# Nanobody design against bacterial ribonuclease H

Target, bacterial ribonuclease H: MADNFDVVIYTDGGCRGNPGPGGWGFLVFNPLNGHALERCGGEGETTNNRMEMMAAIMALKSLKKDGIRVLLHSDSQYMIKAMTEWVEGWKARGWKRKEGALKNVDLLKELDALSQRFRVSWRWVKGHAGNRGNEHVDQLTNRAMDSVQSGDDGVYEGRLEWRE

Starting nanobody, numbered sequentially along the chain: QVQLQESGGGLVQAGGSLRLSCATSTHTFSDALMAWFRQAPGKEREFVAVLRGLSDRTDYANSVKNRFTISRDNAKNTVYLQMNSLKPEDTAVYYCAASEYYTRGRRLAEYNNWGQGTQVTVSS

In silico complex, binder last:
């Protein structure tokens, strides 16, 4: 009942160096019919946390209908904690901390706005631990980083069947 | 299938304390969120407290902040609600809830596993 999601998402983000060449990847599928969309992309100089958020942003942007129930898998504790624990307080303070600048405000604002368009539930997955969806998007992320390091933009999109 | 069972309710005088327990009956619970909600007569079920598995952070409804504490004992697969400085307006049926997914954790629709409830009555 609460397990009836309209779409299921896996995301991953990574970076070679900090800062350094980075990539993001996602897989979005309909659990009823298995139709899936996958994308990845890269940036020449970025951070792990920014790429993790970019993956989720790009995945949510791919969705057409507001209000749907979304299950989003990520190995990013930072992103899950930010979205489910910290962002409410930051919004109440106008996106400011009492001490020091809040990092990644641009992406945090965008992800928060997208998360309000949908009913997002987050599932933490341990990276590199045999979860098939997480391993799949890890491969997409690596593809994007390799592409960026070779002088390309890292962009790729594919459609496939995905069953869990 | 996870089953949740609350215990520890009862009658208590205003200013008193109670500790509620919520235990699984059959399986090790894989919980992202464990929470307590309550429903007073004639009112809708409302959020009381949540405990997050990833961070061990807790959050509370304003009406119970600094009086109630949610905690857990992993060895016993049990979540507790310590209720201090009880007031007559705390009178309600208290429900344990769980979700295997992370959300903000304050809304009923975010939980897919519920206990049967335990009555707490605070007399003046």
């Amino acid at each position: 009942m609460a397990d009836n999601f309209d779409v299921v998402i896996y995301t991953d983000g990574g970076c070679r160096g900090n800062p350094g060449p980075g990539g993001w990847g996602f897989l979005v599928f309909n659990p009823l019919n298995g139709h899936a969309l996958e994308r990845c992309g890269g940036e020449g100089e970025t951070t792990n946390n920014r790429m993790e958020m970019m993956a989720a942003i790009m995945a949510l942007k791919s969705l057409k209908k507001d209000g749907i129930r979304v299950l989003l898998h990520s190995d990013s504790q930072y992103m899950i904690k930010a979205m489910t624990e910290w962002v409410e307080g930051w919004k109440a303070r106008g996106w400011k901390r009492k001490e020091g600048a809040l990092k990644n405000v641009d992406l945090l604002k965008e992800l928060d706005a997208l998360s309000q368009r949908f009913r997002v539930s987050w599932r933490w997955v341990k990276g590199h631990a045999g979860n098939r969806g997480n391993e799949h998007v890890d491969q997409l992320t690596n593809r994007a980083m390799d592409s960026v390091q070779s002088g390309d933009d890292g962009v790729y999109e594919g459609r496939l069947e995905w069953r869990e | 299938q996870v089953q949740l069972q609350e215990s520890g309710g009862g009658l208590v005088q205003a200013g008193g304390s109670l500790r509620l327990s919520c235990a699984t009956s059959t399986h090790t619970f894989s919980d992202a969120l464990m929470a307590w909600f309550r429903q007073a007569p004639g009112k809708e079920r409302e959020f009381v407290a949540v405990l997050r598995g990833l961070s061990d952070r807790t959050d509370y409804a304003n009406s119970v902040k600094n009086r109630f504490t949610i905690s857990r004992d992993n060895a016993k697969n049990t979540v507790y609600l310590q209720m201090n400085s009880l007031k007559p307006e705390d009178t309600a049926v208290y429900y344990c809830a769980a979700s295997e997914y992370y959300t903000r954790g304050r809304r009923l629709a975010e939980y897919n596993n519920w206990g049967q409830g335990t009555q707490v009555t605070v007399s003046s």

All structures and effects on binding described here came from computation, not from experiments.

## Step 1

The binder received four changes: Arg57 to Ile, Tyr101 to His, Tyr102 to Phe and Arg104 to Asn. Arg57 in CDR2 and Arg104 in CDR3 had formed salt bridges with target Glu85 and Glu88, respectively, while the CDR3 tyrosines lay along the target strand from Ser121 to Arg123.

Predicted binding was far weaker, and the starting design remained the baseline. No reliable pose emerged, but losing both salt bridges may have contributed.

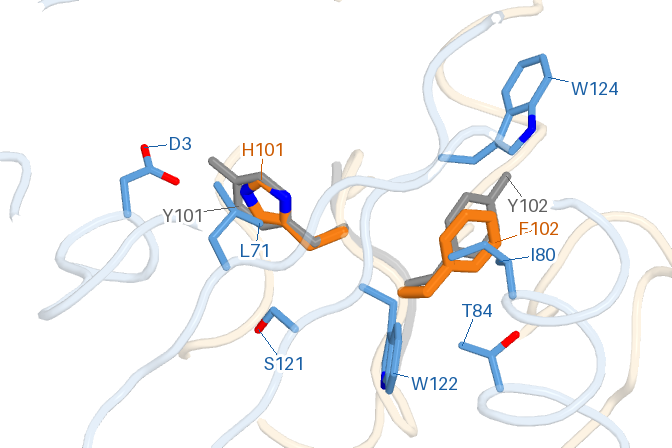
Tyr101 to His and Tyr102 to Phe, with old side chains gray, new ones orange, and target residues including Leu71, Ile80 and Trp122 blue. In every panel, a dashed line is a polar contact in that particular model; the text goes by what most predictions agree on, which may be fewer bonds.

## Step 2

This step combined Ser55 to Phe, Tyr101 to Trp, Tyr102 to Lys and Thr103 to Ser. Ser55 had hydrogen-bonded to target Glu85, and Thr103, next to the strand-binding tyrosines, had touched target Ser121.

The modelled interface deteriorated sharply, and the changes were dropped. The binder's placement was uncertain, though a charged lysine plausibly suited the hydrophobic surface of target Ile80 and Trp122 poorly.

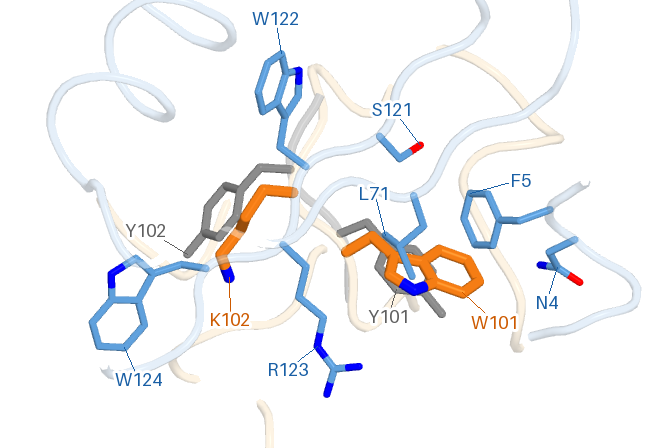
Tyr101 to Trp and Tyr102 to Lys, with target Phe5, Leu71 and Trp122.

## Step 3

Only the tyrosines changed: Tyr101 to Arg and Tyr102 to Lys. The first had packed against target Phe5, Leu71, Ser121 and Arg123 and hydrogen-bonded to Asp3; the second had rested on target Ile80 and Trp122.

The variant was predicted to bind much more weakly and was set aside. It had no dependable pose. Flexible, charged chains probably could not replace rings on these largely nonpolar patches.

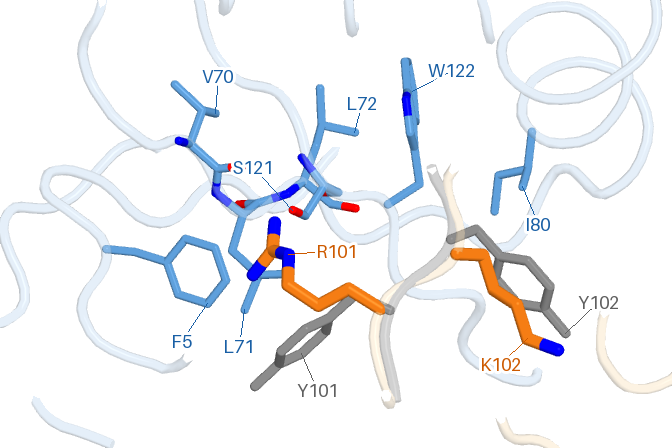
Tyr101 to Arg and Tyr102 to Lys, overlaid on the baseline pose with target Phe5, Leu71, Ile80 and Trp122.

## Step 4

Arg52 to Phe, in CDR2, was paired with Tyr101 to Lys. Arg52 had hydrogen-bonded to the backbone of target Thr84 and leaned on Glu85, while Tyr101 covered target Phe5 and Leu71.

The modelled interaction got far weaker, so the baseline stood. New contacts could not be assigned, but a lysine near target Arg123 could have added repulsion to the loss of aromatic packing.

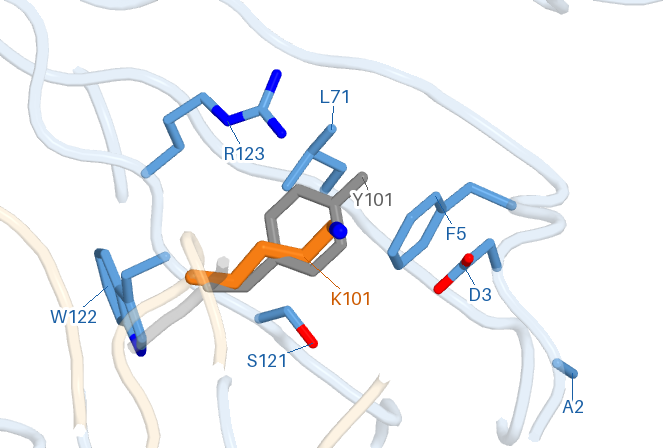
Tyr101 to Lys, with target Phe5, Leu71 and Arg123.

## Step 5

Two CDR3 residues changed, Glu100 to Leu and Asn112 to Gln. Glu100 had formed a salt bridge with target Arg123 while sitting near the like-charged Asp3, to which binder Asn112 hydrogen-bonded.

Predicted binding stayed about the same, and neither change was kept. Leu100 packed against target Met1, and Gln112 only grazed Asp3. New packing and reduced repulsion may have offset the lost polar bonds.

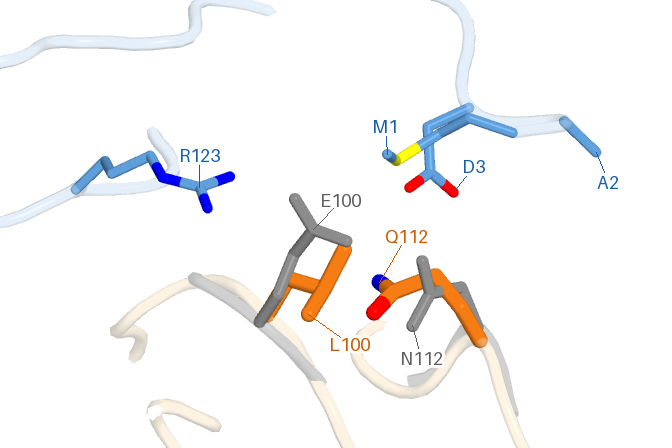
Glu100 to Leu and Asn112 to Gln, with target Met1, Asp3 and Arg123.

## Step 6

The changes were Arg57 to Ser and Arg104 to Asn. These arginines had paired with Glu85 and Glu88 on a target helix, where Arg104 also touched Thr84.

The modelled interface was essentially as good as before, and the baseline was retained. Ser57 hydrogen-bonded to target Glu85, Asn104 made only faint contact with Thr84, and binder Arg107 came near the like-charged target Arg119. The two salt bridges therefore seemed dispensable, and unlikely to explain step 1 alone.

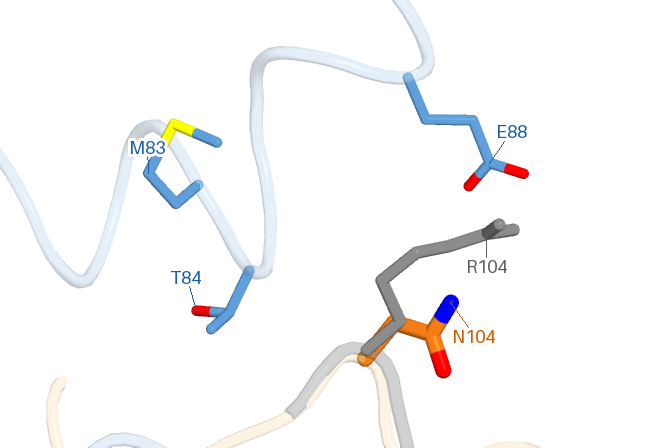
Arg104 to Asn, with target Met83, Thr84 and Glu88.

## Step 7

Tyr102 to Pro came with Arg104 to Ile. Tyr102 had shared a backbone-to-backbone hydrogen bond with target Trp122, and Arg104 had contacted target Thr84 and Glu88.

Much weaker predicted binding ruled out the pair, and no pose could be trusted. Proline lacks an amide hydrogen and constrains the backbone, so it may have disrupted pairing with the target strand.

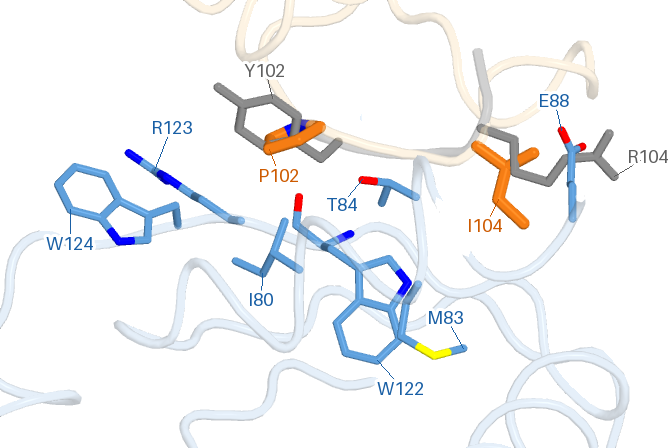
Tyr102 to Pro and Arg104 to Ile, with target Ile80, Glu88 and Trp122.

## Step 8

This variant carried Tyr101 to Leu and Asn112 to Gly. Both original residues had hydrogen-bonded to target Asp3, and the tyrosine had also covered Phe5 and Leu71.

The modelled interface deteriorated severely, and the variant was discarded without a clear pose. Since Asn112 had been replaceable in step 5, the missing ring was the likelier cause, although glycine could also have loosened the loop.

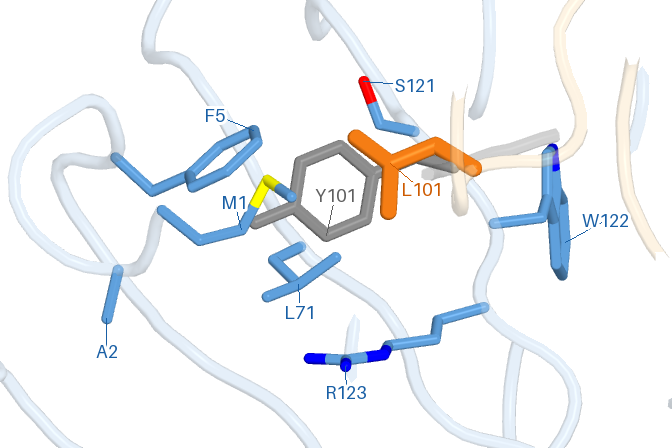
Tyr101 to Leu, with target Phe5, Leu71 and Arg123.

## Step 9

Leu54 to Lys and Ser55 to Arg joined Tyr101 to Trp and Tyr102 to Asn. Leu54 had nestled among target Gln77, Ile80, Lys81 and Trp124, Ser55 had bonded to Glu85, and the tyrosines had lined the target strand.

This design was predicted to bind far more weakly and was not kept. Its pose was unresolved. Disturbing hydrophobic packing in both loops at once was a plausible cause.

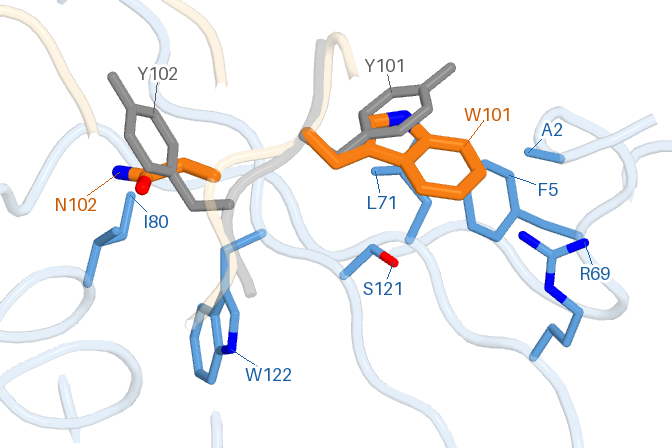
Tyr101 to Trp and Tyr102 to Asn, overlaid on the baseline pose with target Phe5, Leu71, Ile80 and Trp122.

## Step 10

Ser55 to Met and Arg57 to Lys replaced the binder's hydrogen-bond and salt-bridge partners for target Glu85.

Predicted binding was much weaker, leaving the baseline in place. No convincing pose was found. Because position 57 had accepted serine in step 6, suspicion fell on Met55, which was bulkier and lacked a hydroxyl.

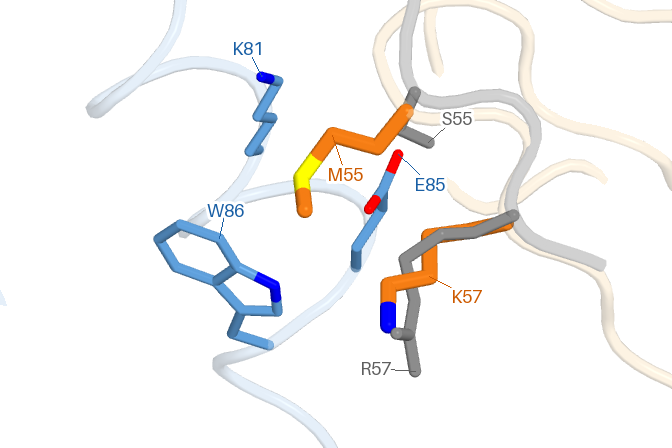
Ser55 to Met and Arg57 to Lys, with target Lys81, Glu85 and Trp86.

## Step 11

Arg57 to Tyr accompanied Tyr101 to Met. The arginine had paired with target Glu85, and the tyrosine had lain against target Phe5, Leu71, Ser121 and Arg123.

The modelled interaction got much weaker, and both changes were dropped. Contacts were uncertain, but as in step 8, hydrophobicity without a ring seemed insufficient at position 101.

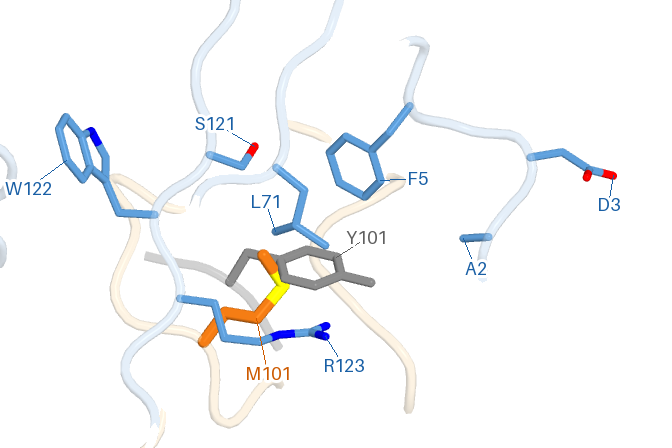
Tyr101 to Met, with target Phe5, Leu71 and Arg123.

## Step 12

Arg57 to Ser was combined with Ala109 to Ser in CDR3. Arg57 had formed its salt bridge with target Glu85, whereas Ala109 had no lasting target contact.

The modelled interface improved, and this design became the baseline. Ser57 hydrogen-bonded to Glu85, Ser109 made no stable contact, and binder Asn112 lost its bond to target Asp3. A short hydroxyl side chain may have engaged Glu85 at less cost in flexibility, but the contacts did not clearly explain the gain.

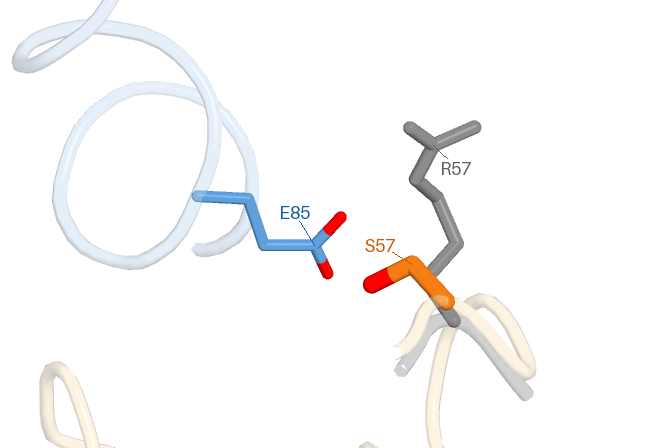
Arg57 to Ser, with target Glu85.

## Step 13

Next came Tyr101 to Phe and Tyr102 to Gln. In the new baseline, Tyr101 retained its packing without the bond to target Asp3, and Tyr102 still rested on target Ile80 and Trp122.

Predicted binding was weaker, so the tyrosines stayed. Both replacements preserved the existing contacts; Phe101 also reached target Met1, and Gln102 hydrogen-bonded to the backbone of target Trp124. These contacts did not explain the decline, though glutamine may have covered the hydrophobic surface less well.

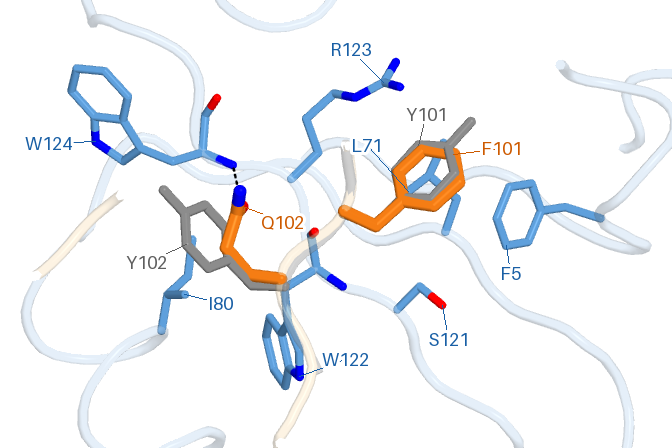
Tyr101 to Phe and Tyr102 to Gln, with target Phe5, Ile80, Trp122 and Trp124.

## Step 14

Arg52 to Phe was tried with Asn112 to Gln. By now Arg52 only packed against target Glu85, and Asn112 touched target Met1.

The variant was predicted to bind more tightly, and both changes were carried forward. Phe52 lay against target Thr84 and Glu85, while Gln112 had no persistent contact. The ring's broader packing on the helix was the likelier source of the gain, which also suggested that Lys101 had been the problem in step 4.

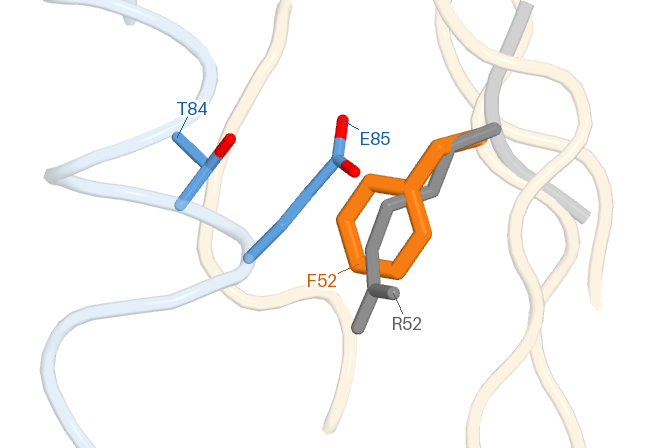
Arg52 to Phe, with target Thr84 and Glu85.

## Step 15

Four neighbours changed: Tyr101 to Phe, Tyr102 to Phe, Thr103 to Val and Arg104 to Lys. The first three had lined the target strand. Arg104 now formed salt bridges with target Glu88 and Asp112, close to the like-charged Lys91.

The modelled interaction got weaker, and the baseline held. Positions 101 to 103 kept their contacts, while Lys104 kept both bridges and touched target Thr84. Losing three hydroxyls may have mattered, but the contacts showed no clear cause.

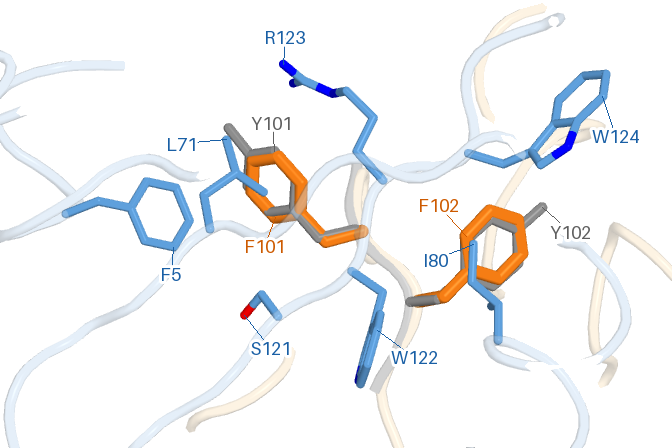
Tyr101 to Phe and Tyr102 to Phe, with target Phe5, Leu71, Ile80 and Trp122.

## Step 16

Arg104 to Lys was combined with three CDR1 changes: Phe29 to Ser, Ser30 to Asp and Asp31 to Leu. Of the original residues, only Arg104 had steadily engaged the target, at Glu88 and Asp112.

Predicted binding was stronger, and all four changes were kept. Lys104 packed against target Thr84 and Glu88, bridged only to Glu88, and avoided Lys91. Reduced repulsion may have helped, as may an indirect effect of the CDR1 residues, which still made no lasting contact.

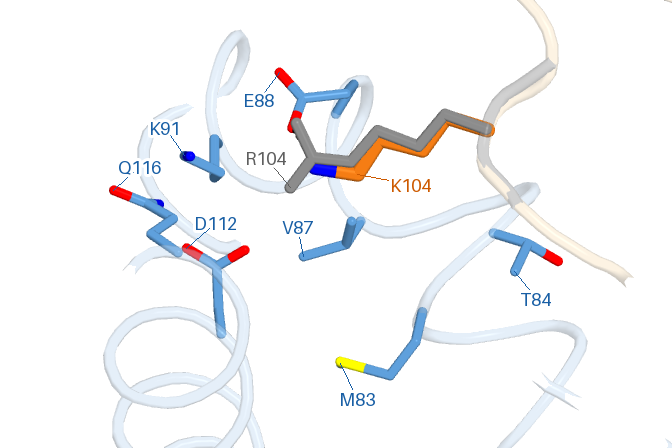
Arg104 to Lys, with target Thr84, Glu88, Lys91 and Asp112.

## Final design

Step 16 gave the best design, predicted to bind far more tightly than the start: QVQLQESGGGLVQAGGSLRLSCATSTHTSDLALMAWFRQAPGKEREFVAVLFGLSDSTDYANSVKNRFTISRDNAKNTVYLQMNSLKPEDTAVYYCAASEYYTKGRRLSEYQNWGQGTQVTVSS

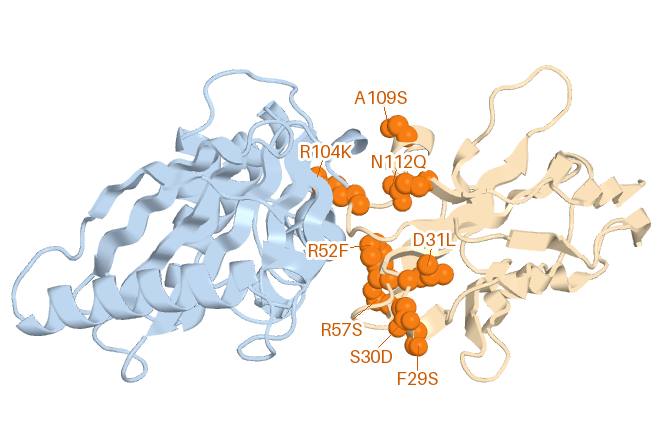
The final complex, with the target pale blue, the binder pale orange and side chains that differ from the start as orange spheres.

## What the target wanted from a binder

The predictions favored binder Tyr101 against target Phe5, Leu71, Ser121 and Arg123, and Tyr102 against Ile80 and Trp122, with its backbone bonded to the strand. Binder Thr103 beside target Ser121 and hydrophobic Leu54 near target Ile80 and Trp124 also persisted, though neither was tested alone.

Along the target helix, the favored binder had an aromatic Phe52 on Thr84 and Glu85, small hydrogen-bond donors at 55 and 57 for Glu85, and Lys104 opposite Glu88.

Changes always came in groups, so these preferences remained inferences. Still, every variant that replaced Tyr101, Tyr102 or Ser55 had weaker predicted binding. The predictions argued most against charged or aliphatic residues at 101, lysine or proline at 102, and bulky side chains at 55.